# A minibinder against restriction endonuclease subunit S

The target was restriction endonuclease subunit S from Streptococcaceae, possibly a single domain of it.

Target sequence: MPKEWQLSTYKYIAKIRNGKEITVDGGEVPVYGSGGIFKWTNEPLFIGESVLFGRKGSIGEPMIASGEFWTVDTMYYTEINKSRTSLKYCYYLSKSLPWDLYKTKTALPSIVGTQIESIKIPLPDKEEQDSITKFLDEKVKNIDNLIFGKQNLITDYESYKKSLIYEYVTGKKQVN

Starting binder: MSLKEKERRGERGFQYFFMAIQLLHLWDLGLTKEEYKEIMRRKVEKLGMKFDEEVFDQAYEMVMASQ

In silico complex, binder last:
């Protein structure tokens, strides 16, 4: 039972930073765009663990980067405060936020980093954060195992995974 | 702590996490506590979990106090 659950804002656990246009093609440092790694460069924009966001339609599909990486000017990356959260908690939290509501309410073409930093979030102590991330890791693992075991599930897997994540994020069940 | 106890803790922690996010973002509906509870119960049960009323009460009080 979480006795000391607290509310906070996103800026308490991470600073939102802008990606930058790359100038060098080639090297061993991955370059992230909204679809993931799409090229390599020879120097990092950031070194560390980060949750990456697209600024527009892909903002609800955050991704993880760690080590040396670059990300482009259509992306945000996070400087995570590791004394306050973990990469995995920050990731699942970011994946769970109602991004569609923020896009609708602001009537802007994209979400600004300071708006992300102001989002209210649940922030338990780190032991409880780890318990939640382990629970979520197991749910995702079980879904992935179904893909490897059954041929006719590829389309069903994509639909099921979307339904499961949709229900966890919105609390609504998709009508079929 | 046993494996079964770890699983129960993880599920309760997730319900807290889930309900806190939902309540924070549905608060503008201005519903009664019992109406929010019914909405959360349905959402949690649709996920295949047993609704934890104590977790709901704690999440509700935390969100209410933050307003």
């Amino acid at each position: 039972m979480p006795k000391e659950w607290q509310l906070s804002t996103y800026k308490y656990i991470a600073k939102i930073r802008n990606g930058k246009e790359i100038t060098v093609d080639g090297g061993e440092v991955p370059v992230y765009g909204s679809g993931g790694i799409f090229k390599w460069t020879n120097e990092p924009l950031f070194i560390g663990e980060s949750v990456l966001f697209g600024r527009k339609g892909s903002i609800g599909e955050p991704m993880i980067a760690s080590g040396e990486f670059w990300t482009v000017d259509t992306m945000y990356y996070t400087e995570i405060n590791k004394s306050r959260t973990s990469l995995k908690y920050c990731y699942y939290l970011s994946k769970s936020l109602p991004w569609d509501l923020y896009k609708t309410k602001t009537a802007l073409p994209s979400i600004v980093g300071t708006q992300i930093e102001s989002i209210k979030i649940p922030l338990p102590d780190k032991e409880e954060q780890d318990s939640i991330t382990k629970f979520l890791d197991e749910k995702v693992k079980n879904i992935d195992n179904l893909i490897f075991g059954k041929q006719n599930l590829i389309t069903d897997y994509e639909s099921y995974k979307k339904s499961l994540i949709y229900e966890y994020v919105t609390g609504k069940k998709q009508v079929n | 702590m046993s494996l079964k106890e770890k699983e129960r803790r993880g599920e309760r922690g997730f319900q807290y996490f889930f309900m806190a996010i939902q309540l924070l973002h549905l608060w503008d509906l201005g519903l009664t506590k019992e109406e929010y509870k019914e909405i959360m119960r349905r959402k949690v049960e649709k996920l295949g979990m047993k609704f934890d009323e104590e977790v709901f009460d704690q999440a509700y009080e935390m969100v209410m106090a933050s307003q």

Every structure and binding outcome described here was computed, and none was measured.

## The flanks of the interface

The first step was M49A. Carrying it, the binder was predicted to attach about as firmly as the starting design, which remained the reference. Met49, in a binder loop, had rested against the target's Phe135, whereas alanine kept no lasting contact. That hydrophobic contact apparently contributed little.

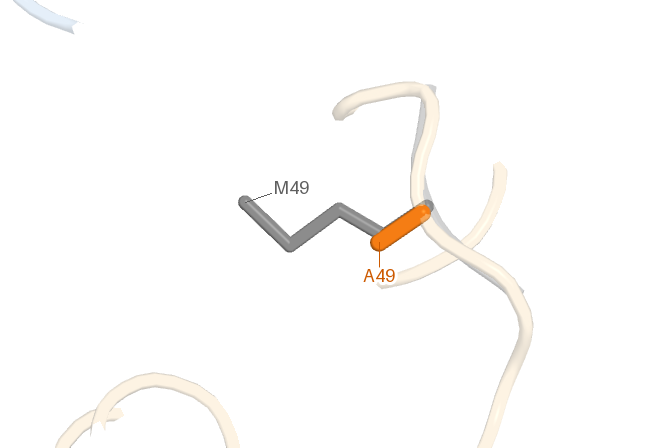
M49A, with the old side chain in gray and the new in orange; target residues, blue in other close-ups, lie too far away to be drawn. Here and below, any dashes link polar atoms that lie close in one sampled model; the description keeps to bonds found in a majority of the models.

Computed for K46R, binding was essentially unaltered, and the replacement was not kept. Lys46 on binder helix 2 had no regular partner, while arginine formed a salt bridge with the target's Asp156. The binder's His25 also gained a hydrogen bond to the target backbone at Lys120, and its Ile39 met target Tyr157. The new ion pair may have only just repaid the cost of shedding water.

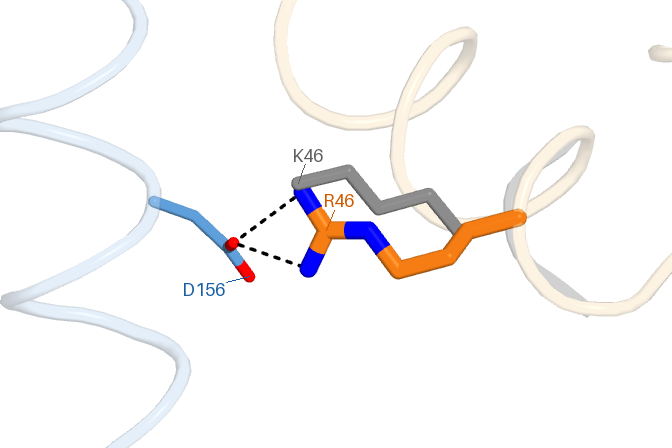
K46R beside the target's Asp156.

The predicted verdict on Q58E, in binder helix 3, was steady binding, so the reference stood. Glutamine had grazed the target's Met1 and Pro2, and glutamate settled against Met1. The same His25 and Ile39 contacts appeared as in the previous step, binder Ile21 reached target Leu93, and binder Met62 left target Gln6. Together these adjustments brought no evident advantage.

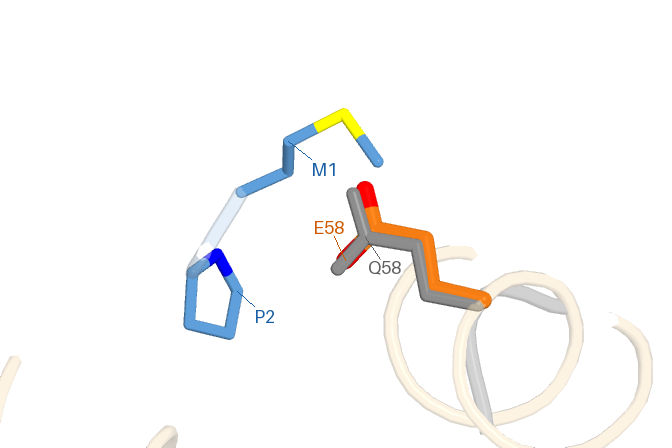
Q58E with the target's Met1 and Pro2.

## Helix 1 between the target's Trp5 and Phe135

The F17M variant outperformed the reference in predicted binding and took its place. Phe17 on binder helix 1 had lain against the target's Tyr89, Leu93, Ser96, Pro122 and Ile132. Methionine kept Tyr89 and Leu93 and reached Trp5, while the pose shifted and binder Met62 lost target Gln6. A flexible nonpolar chain probably fitted this largely hydrophobic pocket more easily than a rigid ring.

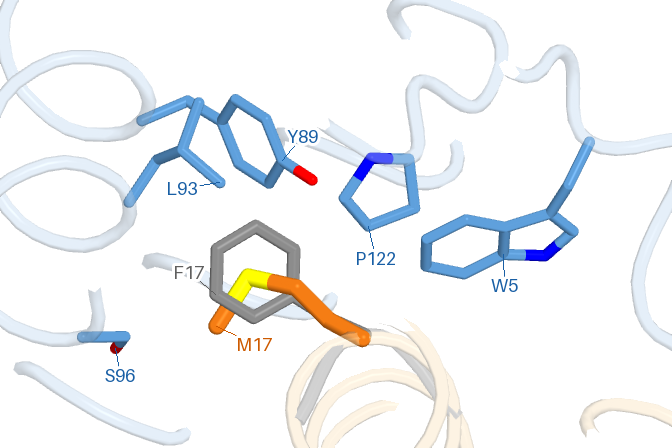
F17M among the target's Trp5, Tyr89, Leu93, Ser96 and Pro122, with the old binder laid onto the new pose.

After F14R, the binder was expected to bind far more loosely, and phenylalanine stayed. Phe14, on the same face of helix 1, had covered the target's Phe135 and Leu136. With arginine, the binder could not be placed reliably. Exchanging an aromatic ring for a charged group presumably deprived that hydrophobic patch of a suitable partner.

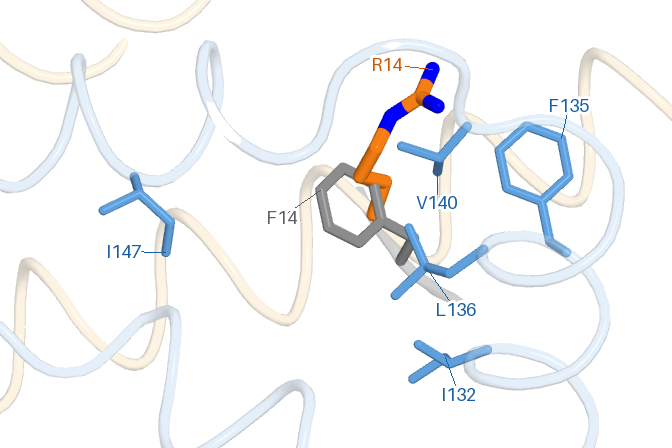
F14R with the target's Ile132, Phe135, Leu136, Val140 and Ile147.

Carrying G10S, the binder was predicted to attach far less firmly, so the replacement was dropped. Gly10 on helix 1 had hydrogen-bonded through its backbone to the target's Ser131. Serine also bonded to Ser131 and touched target Phe135, and the binder's Phe14 and Ile21 gained contacts. However, binder Arg9 lost its salt bridges to target Glu127 and Glu128. Even a small side chain may have disturbed the close approach that glycine allowed.

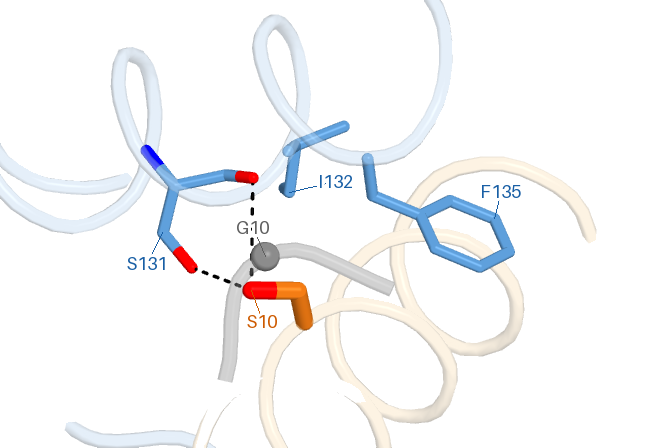
G10S beside the target's Ser131, Ile132 and Phe135.

Computed binding for R12M, also on helix 1, was about unchanged, and the reference was retained. Arginine had only brushed the target's Met1, whereas methionine lay against it. Binder Phe14 gained target Ile132 and binder Tyr16 gained target Pro2, while binder Arg9 slipped from target Ser131. As with Q58E, closer contact with the target's first residue seemed to count for little.

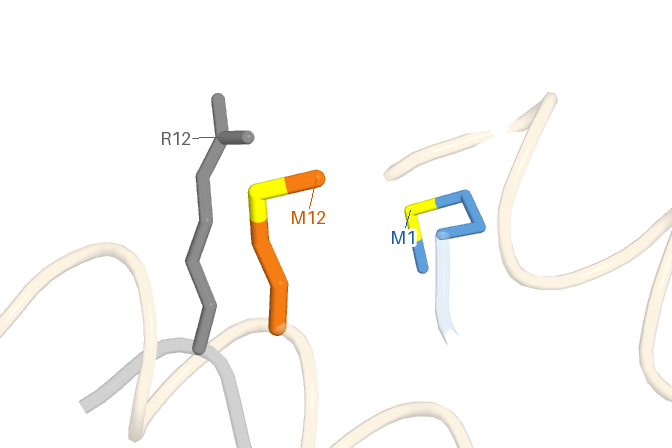
R12M next to the target's Met1.

The modelled verdict on M17I was greatly worsened binding, and methionine was kept. Isoleucine held on to the target's Trp5 but exchanged Tyr89 and Leu93 for Pro122, Pro124 and Ile132. Binder Met62 also parted from target Trp5. Hydrophobicity alone was evidently insufficient: the shorter side chain, branched near the backbone, may have lacked the reach and flexibility to follow methionine into the pocket.

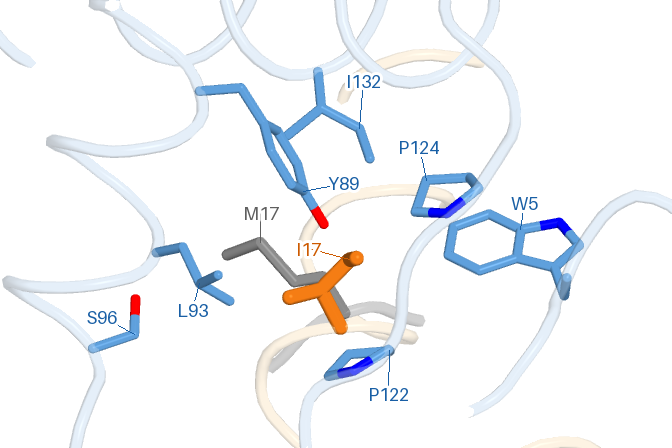
M17I among the target's Trp5, Tyr89, Leu93, Pro122, Pro124 and Ile132.

The Y16K variant far outperformed the reference in predicted binding, making Y16K/F17M the new reference. Both tyrosine and lysine at this helix 1 position leaned on the target's Trp5. The gains lay elsewhere, as the binder's Met17, Ile21 and His25 met the target's Ile132, Ser96 and Lys120, respectively. Lysine can lay its chain along an indole ring and offer a cation–π interaction, which may have helped seat the helix, although the contacts did not establish that mechanism.

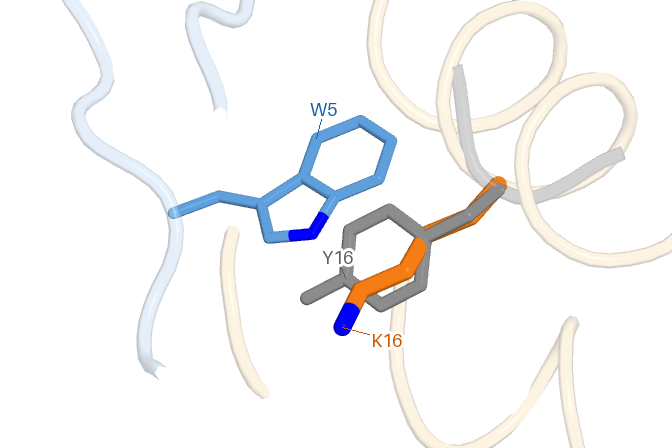
Y16K beside the target's Trp5.

## Contacts from the supporting helices

After M62Q, the binder was expected to bind more loosely, and the reference stood. Met62 on binder helix 3 had rested on the target's Trp5 and Leu7. Glutamine preserved both contacts and added a hydrogen bond to the Trp5 backbone. That bond probably failed to compensate for placing a polar amide against nonpolar side chains.

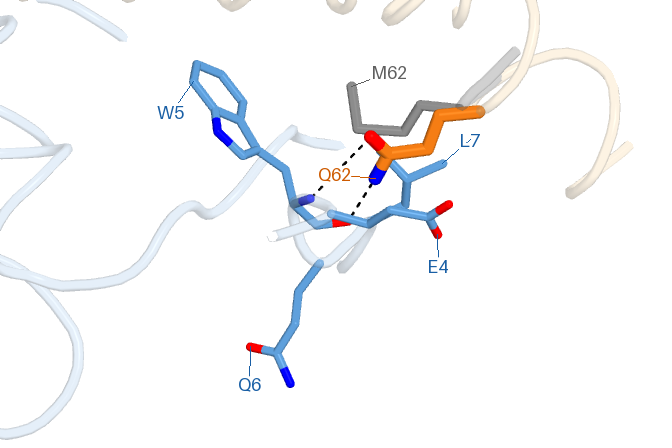
M62Q with the target's Glu4, Trp5, Gln6 and Leu7.

Carrying L47E, the binder was predicted to attach with much the same firmness, and the replacement was not adopted. Leu47 on helix 2 had skimmed the target's Lys139, while glutamate lay against its Ile147. Binder Glu35 gained target Tyr160, and binder Glu7 lost target Phe135. Tolerance of such different side chains suggested a peripheral position.

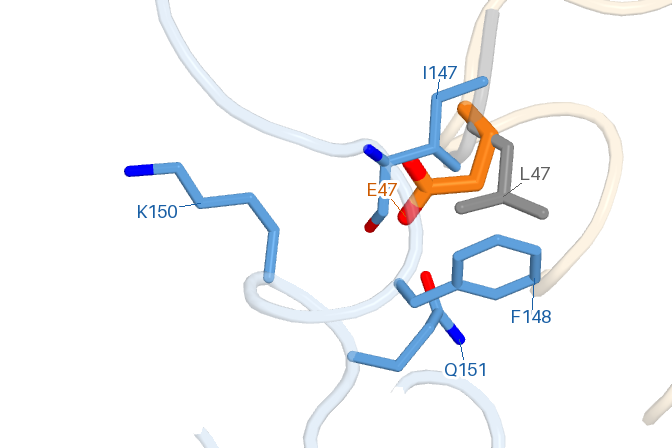
L47E with the target's Ile147, Phe148, Lys150 and Gln151.

## Helix 1 around the target's Pro122

Computed for M17R, binding was far weaker, so Met17 stayed. In the reference it nestled among the target's Trp5, Tyr89, Leu93 and Ile132, but the arginine variant gave no trustworthy arrangement of the complex. Arginine is also long and flexible, so the likely difficulty was burying its bulky, charged tip in a hydrophobic pocket.

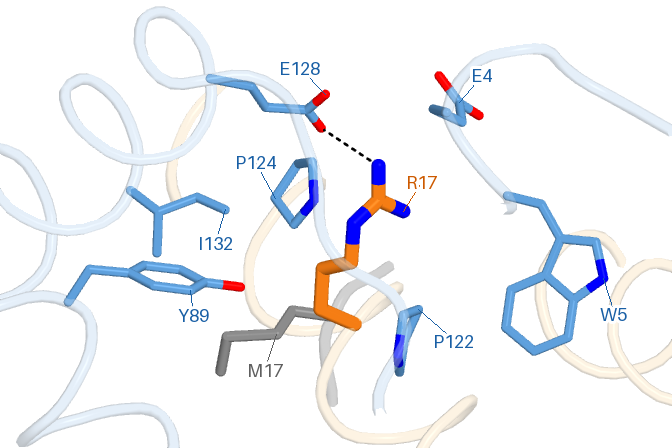
M17R with target residues including Trp5, Tyr89, Pro122 and Ile132.

The predicted verdict on I21Y was sharply worsened binding, and isoleucine was retained. Binder Ile21 had contacted the target's Leu93, Ser96, Leu97 and Pro122. Tyrosine kept them all, added Ile121 and hydrogen-bonded to the Leu93 backbone. Yet the binder's Glu7, Ala20 and His25 lost their packing against the target's Phe135, Pro122 and Lys120, respectively. The large ring seemed to gain local contacts at the expense of the fit along the helix.

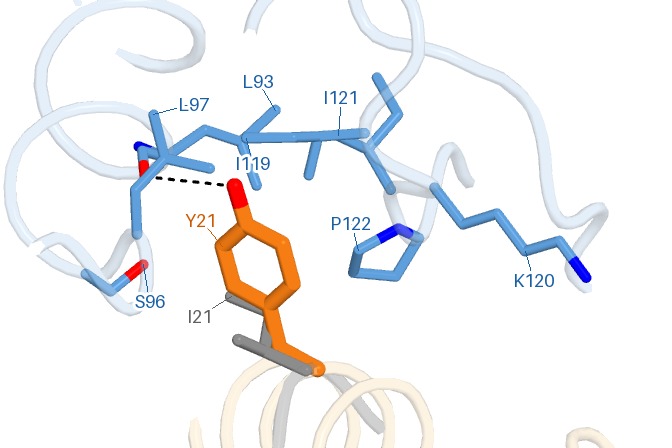
I21Y among the target's Leu93, Ser96, Leu97, Ile121 and Pro122.

The K16E variant underperformed the reference in modelled binding and was set aside. Glutamate lay against the target's Trp5, as lysine had, and also hydrogen-bonded to it. Binder Ser66 reached target Leu7, while binder His25 stopped resting on target Lys120. Since lysine had also ranked above tyrosine, a positive charge beside the tryptophan plausibly mattered more than an extra hydrogen bond.

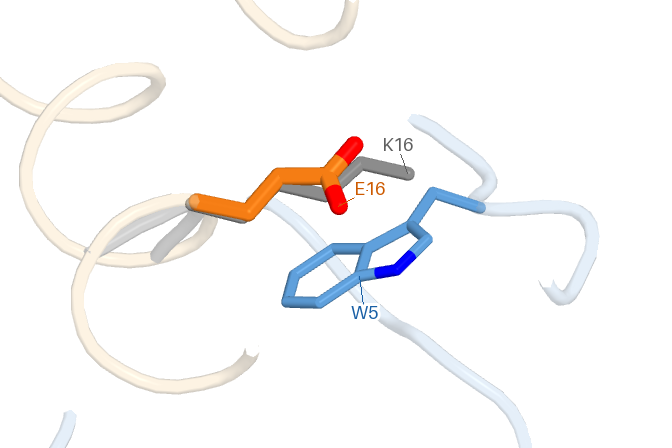
K16E next to the target's Trp5.

After I21K, the binder was expected to bind far more loosely, and the reference was unchanged. Isoleucine had filled the space by the target's Leu93, Ser96, Leu97 and Pro122, whereas lysine yielded no dependable binding geometry. This mostly nonpolar site probably could not make up for the water stripped from a charged amine.

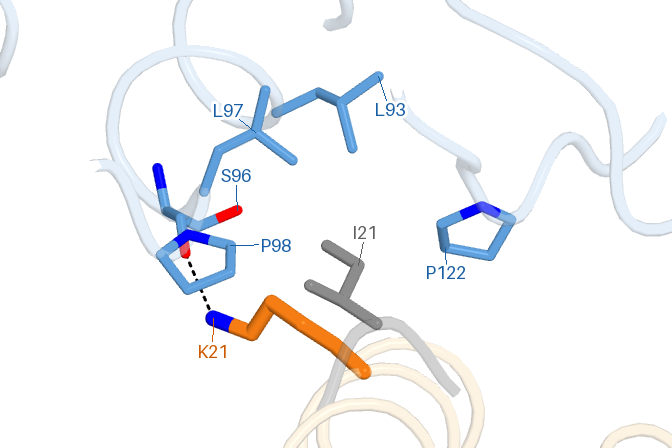
I21K with the target's Leu93, Ser96, Leu97, Pro98 and Pro122.

Carrying H25A, the binder was predicted to attach more firmly and became the reference. His25 had touched the target's Pro98, Tyr102 and Lys120, with hydrogen bonds to Tyr102 and the Lys120 backbone. Alanine gave these up and bonded through its own backbone to target Lys105, which also formed a salt bridge with binder Asp28. Binder Met17 gained target Pro122, and binder Ile21 gained target Pro98. Removing the ring may have let the helix settle into a better overall fit.

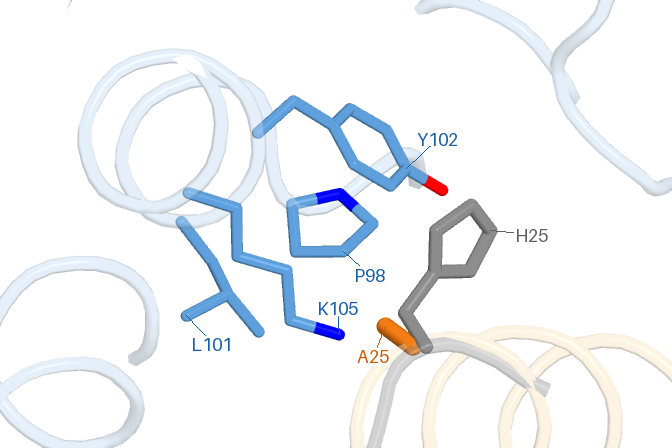
H25A with the target's Pro98, Leu101, Tyr102 and Lys105.

## The interface as a whole

The best design overall was Y16K/F17M/H25A. Its predicted binding was far better than that of the start, and its interface was modelled with confidence.

Final binder: MSLKEKERRGERGFQKMFMAIQLLALWDLGLTKEEYKEIMRRKVEKLGMKFDEEVFDQAYEMVMASQ

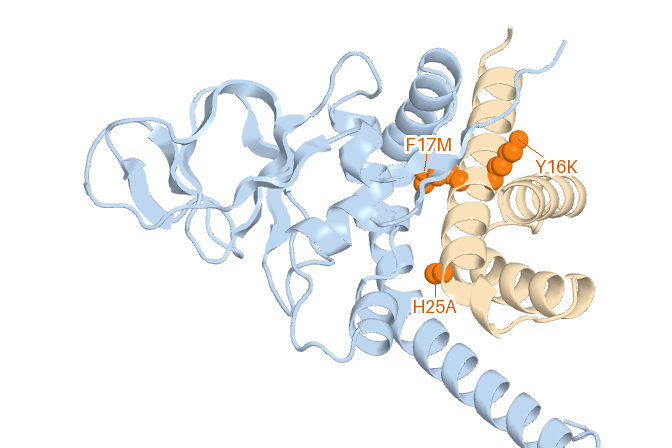
The whole final complex, with the target in pale blue, the binder in pale orange and the side chains that differ from the start as orange spheres.

The predictions favored an interface carried by binder helix 1, with a nonpolar center of closely matched shape. Aromatic Phe14 covered the target's Phe135 and Leu136. Flexible, unbranched Met17 suited the pocket at the target's Trp5, Tyr89 and Leu93, and medium-sized Ile21 fitted between the target's Leu93, Leu97 and Pro122. From helix 3, nonpolar Met62 was preferred to glutamine against the target's Trp5 and Leu7.

Around that center, the predictions favored lysine at binder position 16, beside the target's Trp5, and small residues at positions 10 and 25. Glycine and alanine there went with salt bridges from binder Arg9 to target Glu127 and Glu128, and from binder Asp28 to target Lys105. The replacements tried at binder positions 12, 46, 47, 49 and 58 made little difference.

The predictions disfavored positive charge at binder positions 14, 17 and 21, a branched or aromatic residue at 17, a bulky ring at 21, serine at 10, and tyrosine or glutamate at 16. Across the series, they appeared to reward the fit of the whole helix more than any added hydrogen bond.